The target is immunity protein Imm1.

Target sequence: MAELGVWYDQDSRDAYDEGDPVIPMRTAAELDALIERVRADTVAHRCPAMIQVGILGNEGYPVLEVGLGQDKGFIHYHAHDAGRTIGDGDPATTVEYVYMGSLSDVPADSEVPIETVRRGLHEFLATGTRPSVVSEEP

Starting nanobody, numbered sequentially along its chain: QVQLVESGGGLVQPRGSLRLSCAASGFIFKLMKLSWYRQAPGKEREMVSTIMPPGDNTNYSDSVKGRFTISRDNAKNTVYLHMNSLKPEDTAVYYCNARFLGKNPWGQGTQVTVSS

Here is the predicted structure of the unmutated complex.
Amino acid sequence: MAELGVWYDQDSRDAYDEGDPVIPMRTAAELDALIERVRADTVAHRCPAMIQVGILGNEGYPVLEVGLGQDKGFIHYHAHDAGRTIGDGDPATTVEYVYMGSLSDVPADSEVPIETVRRGLHEFLATGTRPSVVSEEP
Amino acid sequence: QVQLVESGGGLVQPRGSLRLSCAASGFIFKLMKLSWYRQAPGKEREMVSTIMPPGDNTNYSDSVKGRFTISRDNAKNTVYLHMNSLKPEDTAVYYCNARFLGKNPWGQGTQVTVSS
Repeated sequence: MAELGVWYDQDSRDAYDEGDPVIPMRTAAELDALIERVRADTVAHRCPAMIQVGILGNEGYPVLEVGLGQDKGFIHYHAHDAGRTIGDGDPATTVEYVYMGSLSDVPADSEVPIETVRRGLHEFLATGTRPSVVSEEP
Repeated sequence: QVQLVESGGGLVQPRGSLRLSCAASGFIFKLMKLSWYRQAPGKEREMVSTIMPPGDNTNYSDSVKGRFTISRDNAKNTVYLHMNSLKPEDTAVYYCNARFLGKNPWGQGTQVTVSS
């Protein structure tokens, strides 16, 4: 069972100040509450948010970039066995997420149903390794 | 831990050009939001430019827009600030900043002086 560090930086327009701290996550209930908080923060926005998720106290791999939209989201898994979610979007297009106070373009075919993202995050919490919903990149 | 080292500062004539570099040590550079800030004598540190991971979204302060360009090379763990059409008002210490997993490290700064 891993202890995760979630970084959800809403107010980082000013990197001079400290911004939002890493949020420790130890349980599925805590993780679900964080997911719903991020989604609720952007329900009225043009773009959903994405966050960084790592193992608390670990300065390196693995790290996830996670999109948390209303109906869809994504996981990009950064490690030696890197990968991403692969859905049915057009691989030639992108979708936008708010990331650290700015817009970021994400491949549209990374998006999967939000419940797939939730399942992947629960697996990562339980194992600390690449979730089964994440396809390994060559 | 992430360490940032700036270089490329110096003395330059008005309307001249300089390229600043910031080399980052540590893992996962491609996930860092990278920024240049500057601080002139007697003034507060101000944002100059920001580049998002992996390098596809940039932002600039109004005072430098059109003259400065931020870029990153994820293979070399380096972010650049290309400064053109330099003015005496650009004289400052320029700082590199990164943000990643709640960390907010700063470099030591590099002096840029635009003489008249």

All structures and changes in binding described here are computed predictions, not measurements.

## Design 1: L31F

Binder L31, in CDR1, rests against target V63, E65 and H78 and makes a backbone hydrogen bond to Q52. With L31F, predicted affinity is maintained. Phenylalanine keeps the same partners, but the pose shifts and binder K33 loses target M100. The larger ring seems to offer no net advantage, and leucine stays.

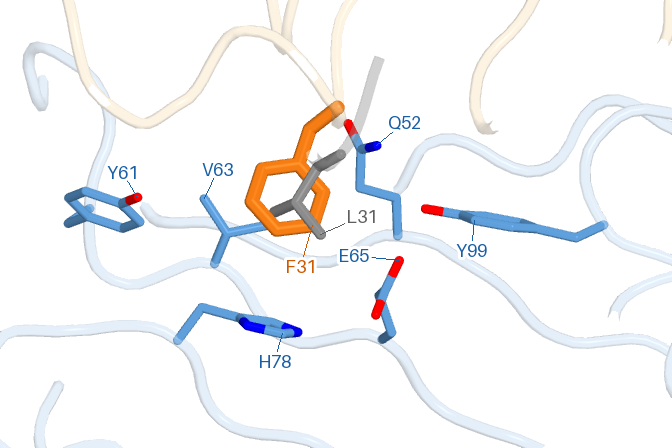
L31F, with the old side chain gray, the new one orange and target residues, including Q52, V63, E65 and H78, blue. In every panel, a dashed line is a polar contact in that particular model; the text counts only contacts that most of the models share.

## Design 2: N97A

Binder N97, in CDR3, only grazes target A15. The expected effect of N97A on affinity is detrimental. Alanine finds no lasting partner, the pose moves, and binder Y37 parts from target A15. Asparagine may matter more as a support for its loop than as a contact, and it is retained.

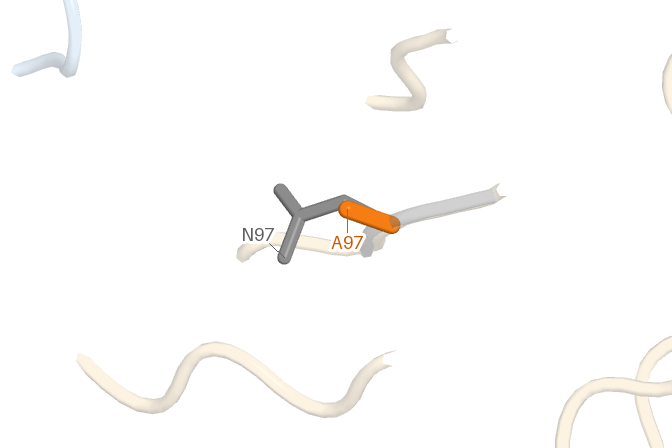
N97A, with the old binder laid onto the new pose and no target residue near enough to draw.

## Design 3: I28L

In CDR1, binder I28 lies against target G60, Y61 and V63. The binding prediction for I28L is a gain. Leucine meets the same residues, while binder F27 slips off target G60. The contacts do not explain the gain, though moving the branch point away from the backbone may ease the fit. This becomes the best design so far.

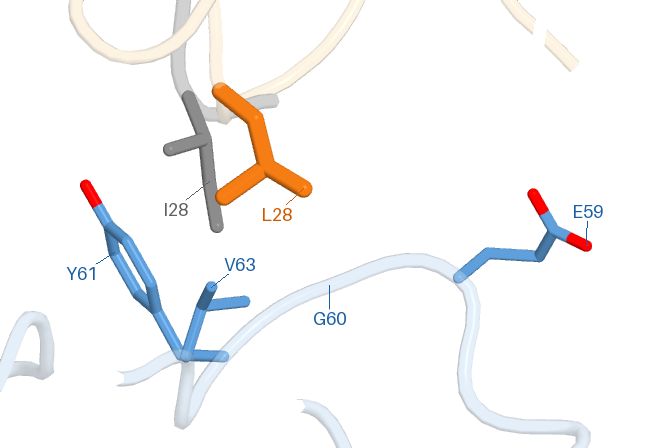
I28L beside target E59, G60, Y61 and V63.

## Design 4: L101N

Binder L101, in CDR3, touches target Q52 and V63 and forms a backbone hydrogen bond to Q52. With L101N, predicted affinity worsens sharply. No reliable pose emerges, so the new contacts are unknown. A small polar amide probably covers this strand surface poorly, and the swap is dropped.

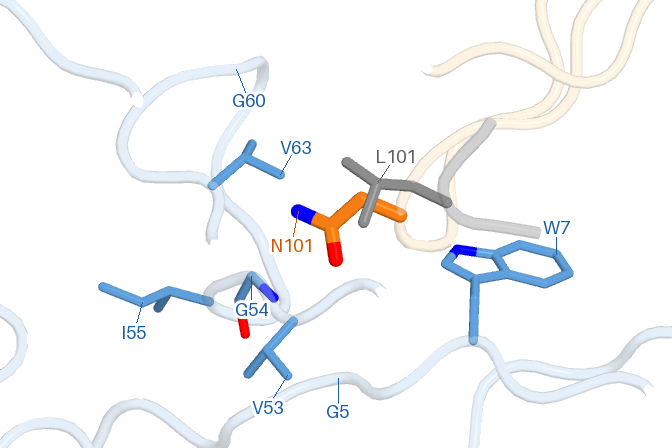
L101N near target G5, W7, G54 and V63.

## Design 5: R99P

Binder R99, in CDR3, forms a salt bridge with target D9, leans on W7 and hydrogen-bonds to the E18 backbone. The computed effect of R99P is strongly detrimental. The binder cannot be placed with confidence. Proline has neither the charge nor the hydrogen-bond donors of arginine and may also distort the loop, so R99 stays.

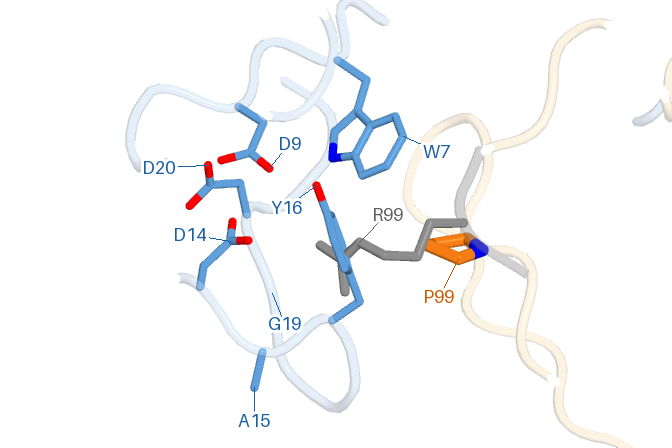
R99P near target W7, D9, D14 and D20.

## Design 6: K33L

In CDR1, binder K33 lies along target M100 and hydrogen-bonds to its backbone. The binding prediction for K33L is a large loss. Leucine still touches M100 but cannot make the bond, and binder M52 and P53 both lose contact with that methionine. The lysine amine probably helps to seat neighbouring CDR2, and lysine is kept.

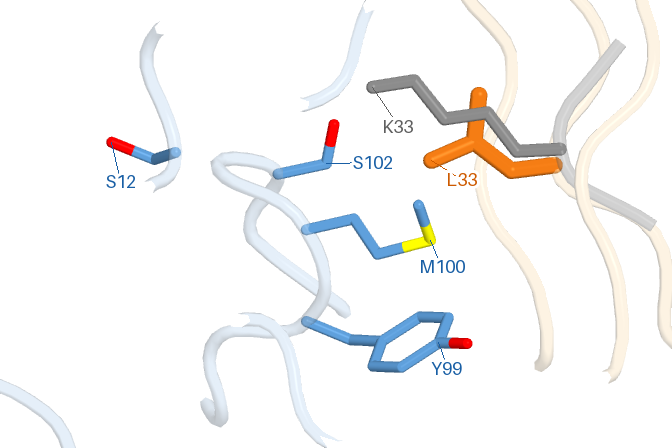
K33L among target S12, Y99, M100 and S102.

## Design 7: L101Y

The best design so far still has L101 against target Q52 and V63. With L101Y, predicted affinity improves. Tyrosine keeps the backbone bond to Q52, reaches target G5, W7, V22 and G54, and hydrogen-bonds to the G5 backbone. Glycines leave a strand's backbone exposed, which likely suits a flat ring with a polar tip, whereas asparagine offers polarity without the reach. L101Y is carried forward with I28L.

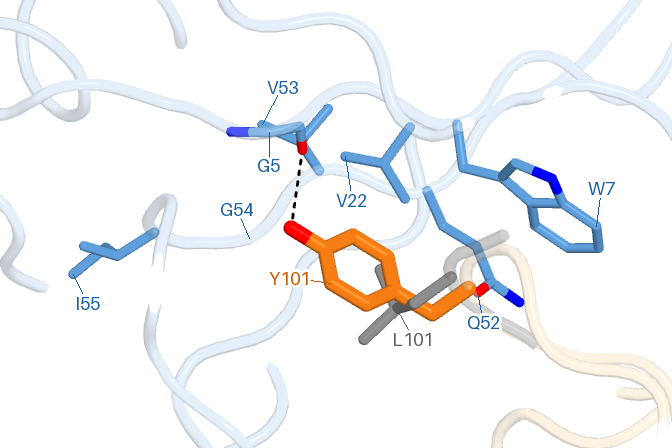
L101Y with target G5, W7, V22, Q52 and G54.

## Design 8: N97D

This swap puts an acid at binder N97, which has only glancing contact with target A15. The expected effect of N97D is severely detrimental. No dependable pose is available to explain it. Since alanine also falls short, the neutral amide itself may be needed, and a charge here may be costly to bury. Asparagine remains.

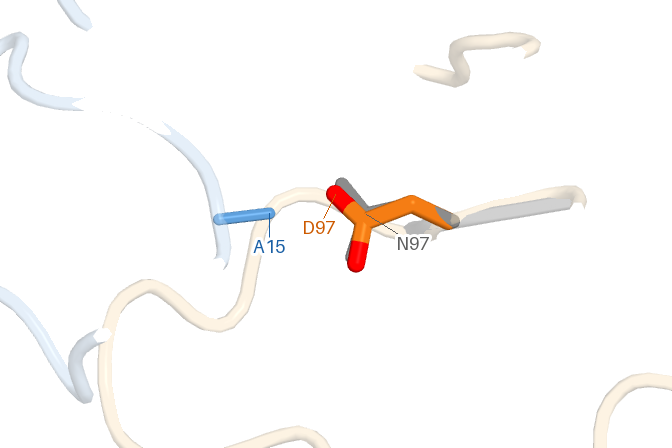
N97D laid onto the earlier design's pose, near target A15.

## Design 9: P54I

Binder P54, in CDR2, touches target V106. The binding prediction for P54I is a gain. Isoleucine keeps that contact and extends to target M50, F74, H76 and Y99, while binder K33 adds a hydrogen bond to target S102. The branched hydrocarbon appears to fill a largely nonpolar pocket that proline only borders. P54I joins the best design so far.

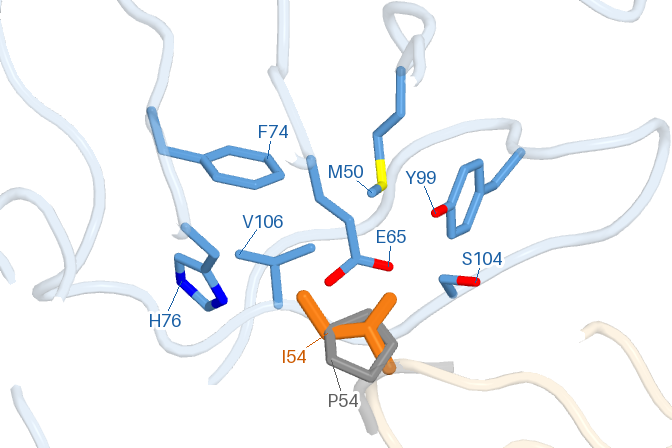
P54I with target M50, F74, H76, Y99 and V106.

## Design 10: I54A

Binder I54 now sits among target M50, F74, H76, Y99 and V106. With I54A, predicted affinity worsens. Alanine holds none of these contacts, and binder D56 gains a hydrogen bond to the backbone of target D105 while nearing its like charge. A methyl group is probably too short for the pocket, so isoleucine stays.

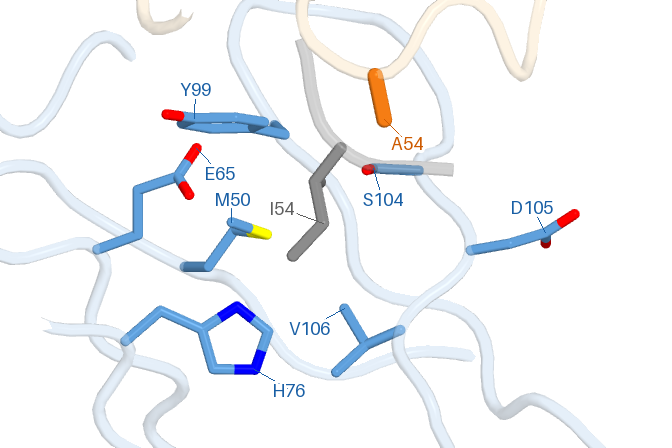
I54A near target M50, H76, Y99, D105 and V106.

## Design 11: F27L

In CDR1, binder F27 rests on target G60. F27L is expected to have no appreciable effect on affinity. Leucine also reaches G60, and binder K103 forms a salt bridge with target E59. The contact apparently needs no aromatic ring, but the swap is not carried forward.

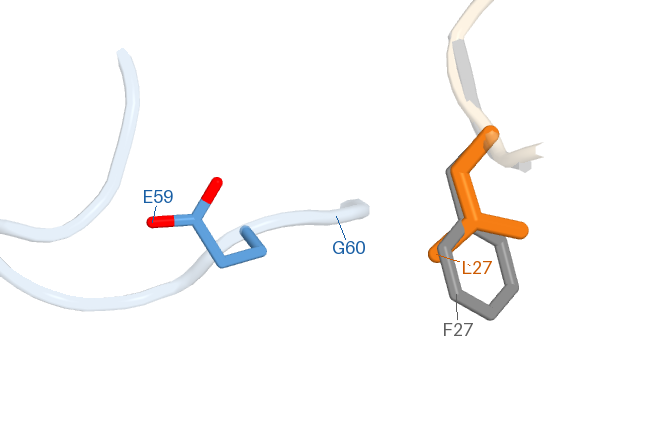
F27L beside target E59 and G60.

## Design 12: G102L

Binder G102, in CDR3, brushes target W7, D20 and V22. The binding prediction for G102L is a heavy loss. Leucine settles against V22, but binder L28 leaves target V63, and binder L31 and R99 lose hydrogen bonds to target Q52 and D17, respectively. The loop likely depends on the small size or flexibility of glycine, which is kept.

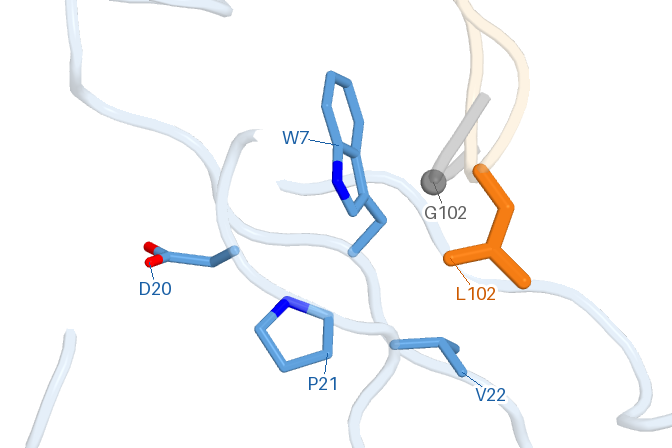
G102L with target W7, D20, P21 and V22.

## Design 13: I54S

This swap places a hydroxyl at binder I54, whose partners are target M50, F74, H76, Y99 and V106. With I54S, modelled affinity falls. Serine merely skims target S104, and binder N57 loses contacts with target S104 and D105. Like alanine, serine seems to leave the pocket unfilled, and isoleucine is retained.

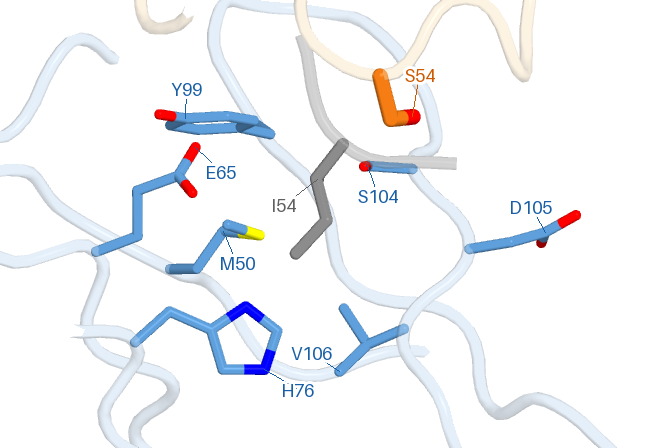
I54S near target M50, H76, Y99, S104 and V106.

## Design 14: G55S

In CDR2, binder G55 makes faint contact with target D105. The computed effect of G55S is strongly detrimental. Serine presses against D105, while binder I54 loses target M50, H76 and Y99. Even a small side chain may reshape this turn enough to pull its neighbour from the pocket. The swap is discarded.

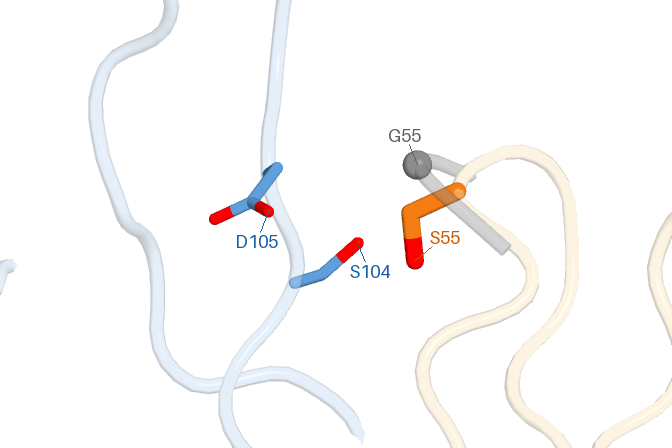
G55S beside target S104 and D105.

## Design 15: F27V

Binder F27, still against target G60, is shortened to valine. The binding prediction for F27V is essentially no change. Valine scarcely reaches target E59 and G60, and binder K103 again pairs with E59. Together with F27L, this suggests that position 27 contributes little, or that the salt bridge compensates. Phenylalanine stays.

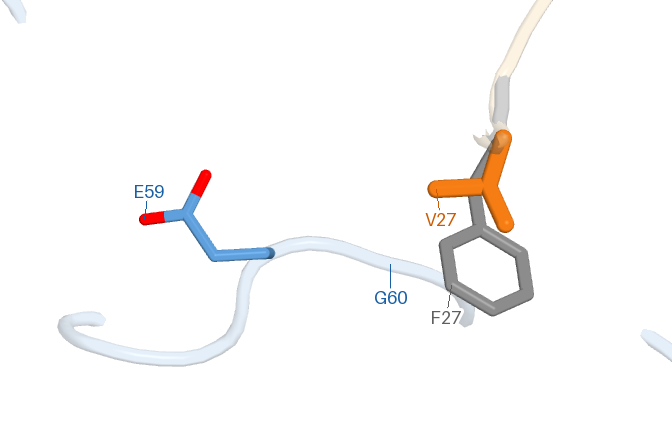
F27V beside target E59 and G60.

## Design 16: F100D

Binder F100, in CDR3, lightly touches target W7 and Q52. With F100D, predicted affinity worsens. Aspartate hydrogen-bonds to Q52, but binder L31 and Y101 both lose their backbone bonds to that residue. The new bond may displace more useful ones, or the ring may have braced the loop. F100 is retained.

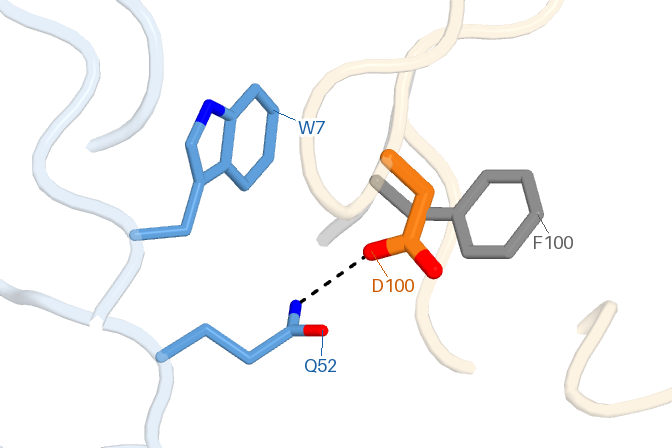
F100D with target W7 and Q52.

## Design 17: N104Y

In CDR3, binder N104 hydrogen-bonds to the backbone of target A15 and D17. No real effect on affinity is expected from N104Y. Tyrosine lies against target W7, E18 and G19 and hydrogen-bonds to W7 and the D20 backbone. The original bonds disappear, as does the one from binder R99 to target D17. Gains and losses appear to cancel, and asparagine stays.

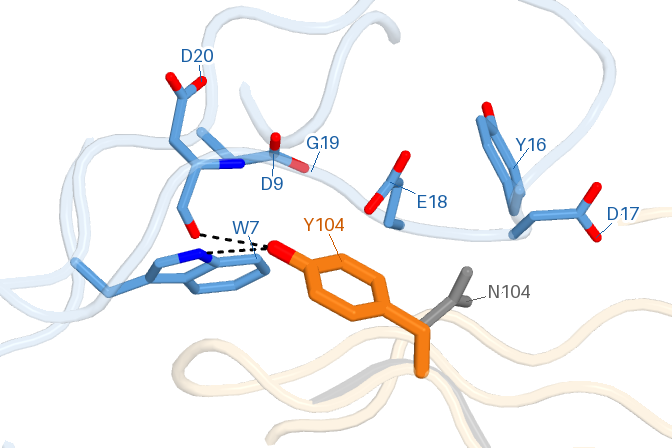
N104Y with target W7, D17, E18, G19 and D20.

## What Imm1 wants from a binder

The best design overall carries I28L, P54I and L101Y. It has a confidently modelled interface and is predicted to bind far better than the starting nanobody.

Final sequence: QVQLVESGGGLVQPRGSLRLSCAASGFLFKLMKLSWYRQAPGKEREMVSTIMPIGDNTNYSDSVKGRFTISRDNAKNTVYLHMNSLKPEDTAVYYCNARFYGKNPWGQGTQVTVSS

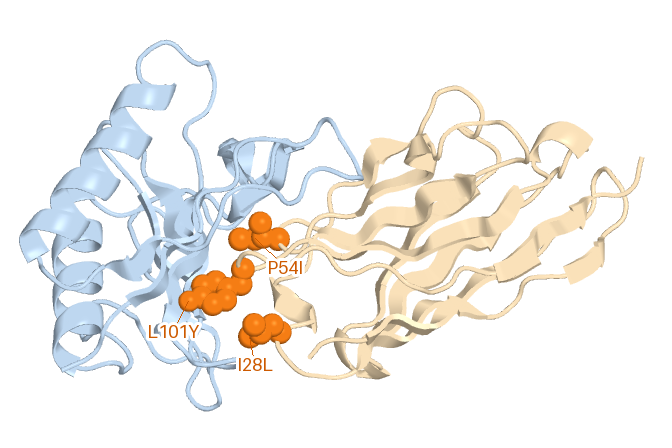
The final complex, with the target pale blue, the binder pale orange and side chains that differ from the start as orange spheres.

The predictions favor side chains that fit the target's strand surface. Binder position 54 suits a substantial nonpolar residue such as isoleucine, reaching target M50, F74, H76, Y99 and V106. Binder position 101 suits tyrosine, whose ring and hydroxyl serve the surface around target G5 and G54. Near target V63, leucine is preferred to isoleucine at binder position 28, while leucine or phenylalanine serves at 31.

They also favor keeping the polar anchors: binder R99 paired with target D9, binder K33 bonded to the backbone of target M100, and the backbone bonds from binder positions 31 and 101 to target Q52. Binder positions 27 and 104 tolerate the swaps tried, without predicted benefit.

On the binder, the predictions argue against small residues at 54, asparagine at 101, aspartate at 100, and replacing N97, G55 or G102. These last residues hardly touch the target, yet they probably hold the loops where the main contacts can form.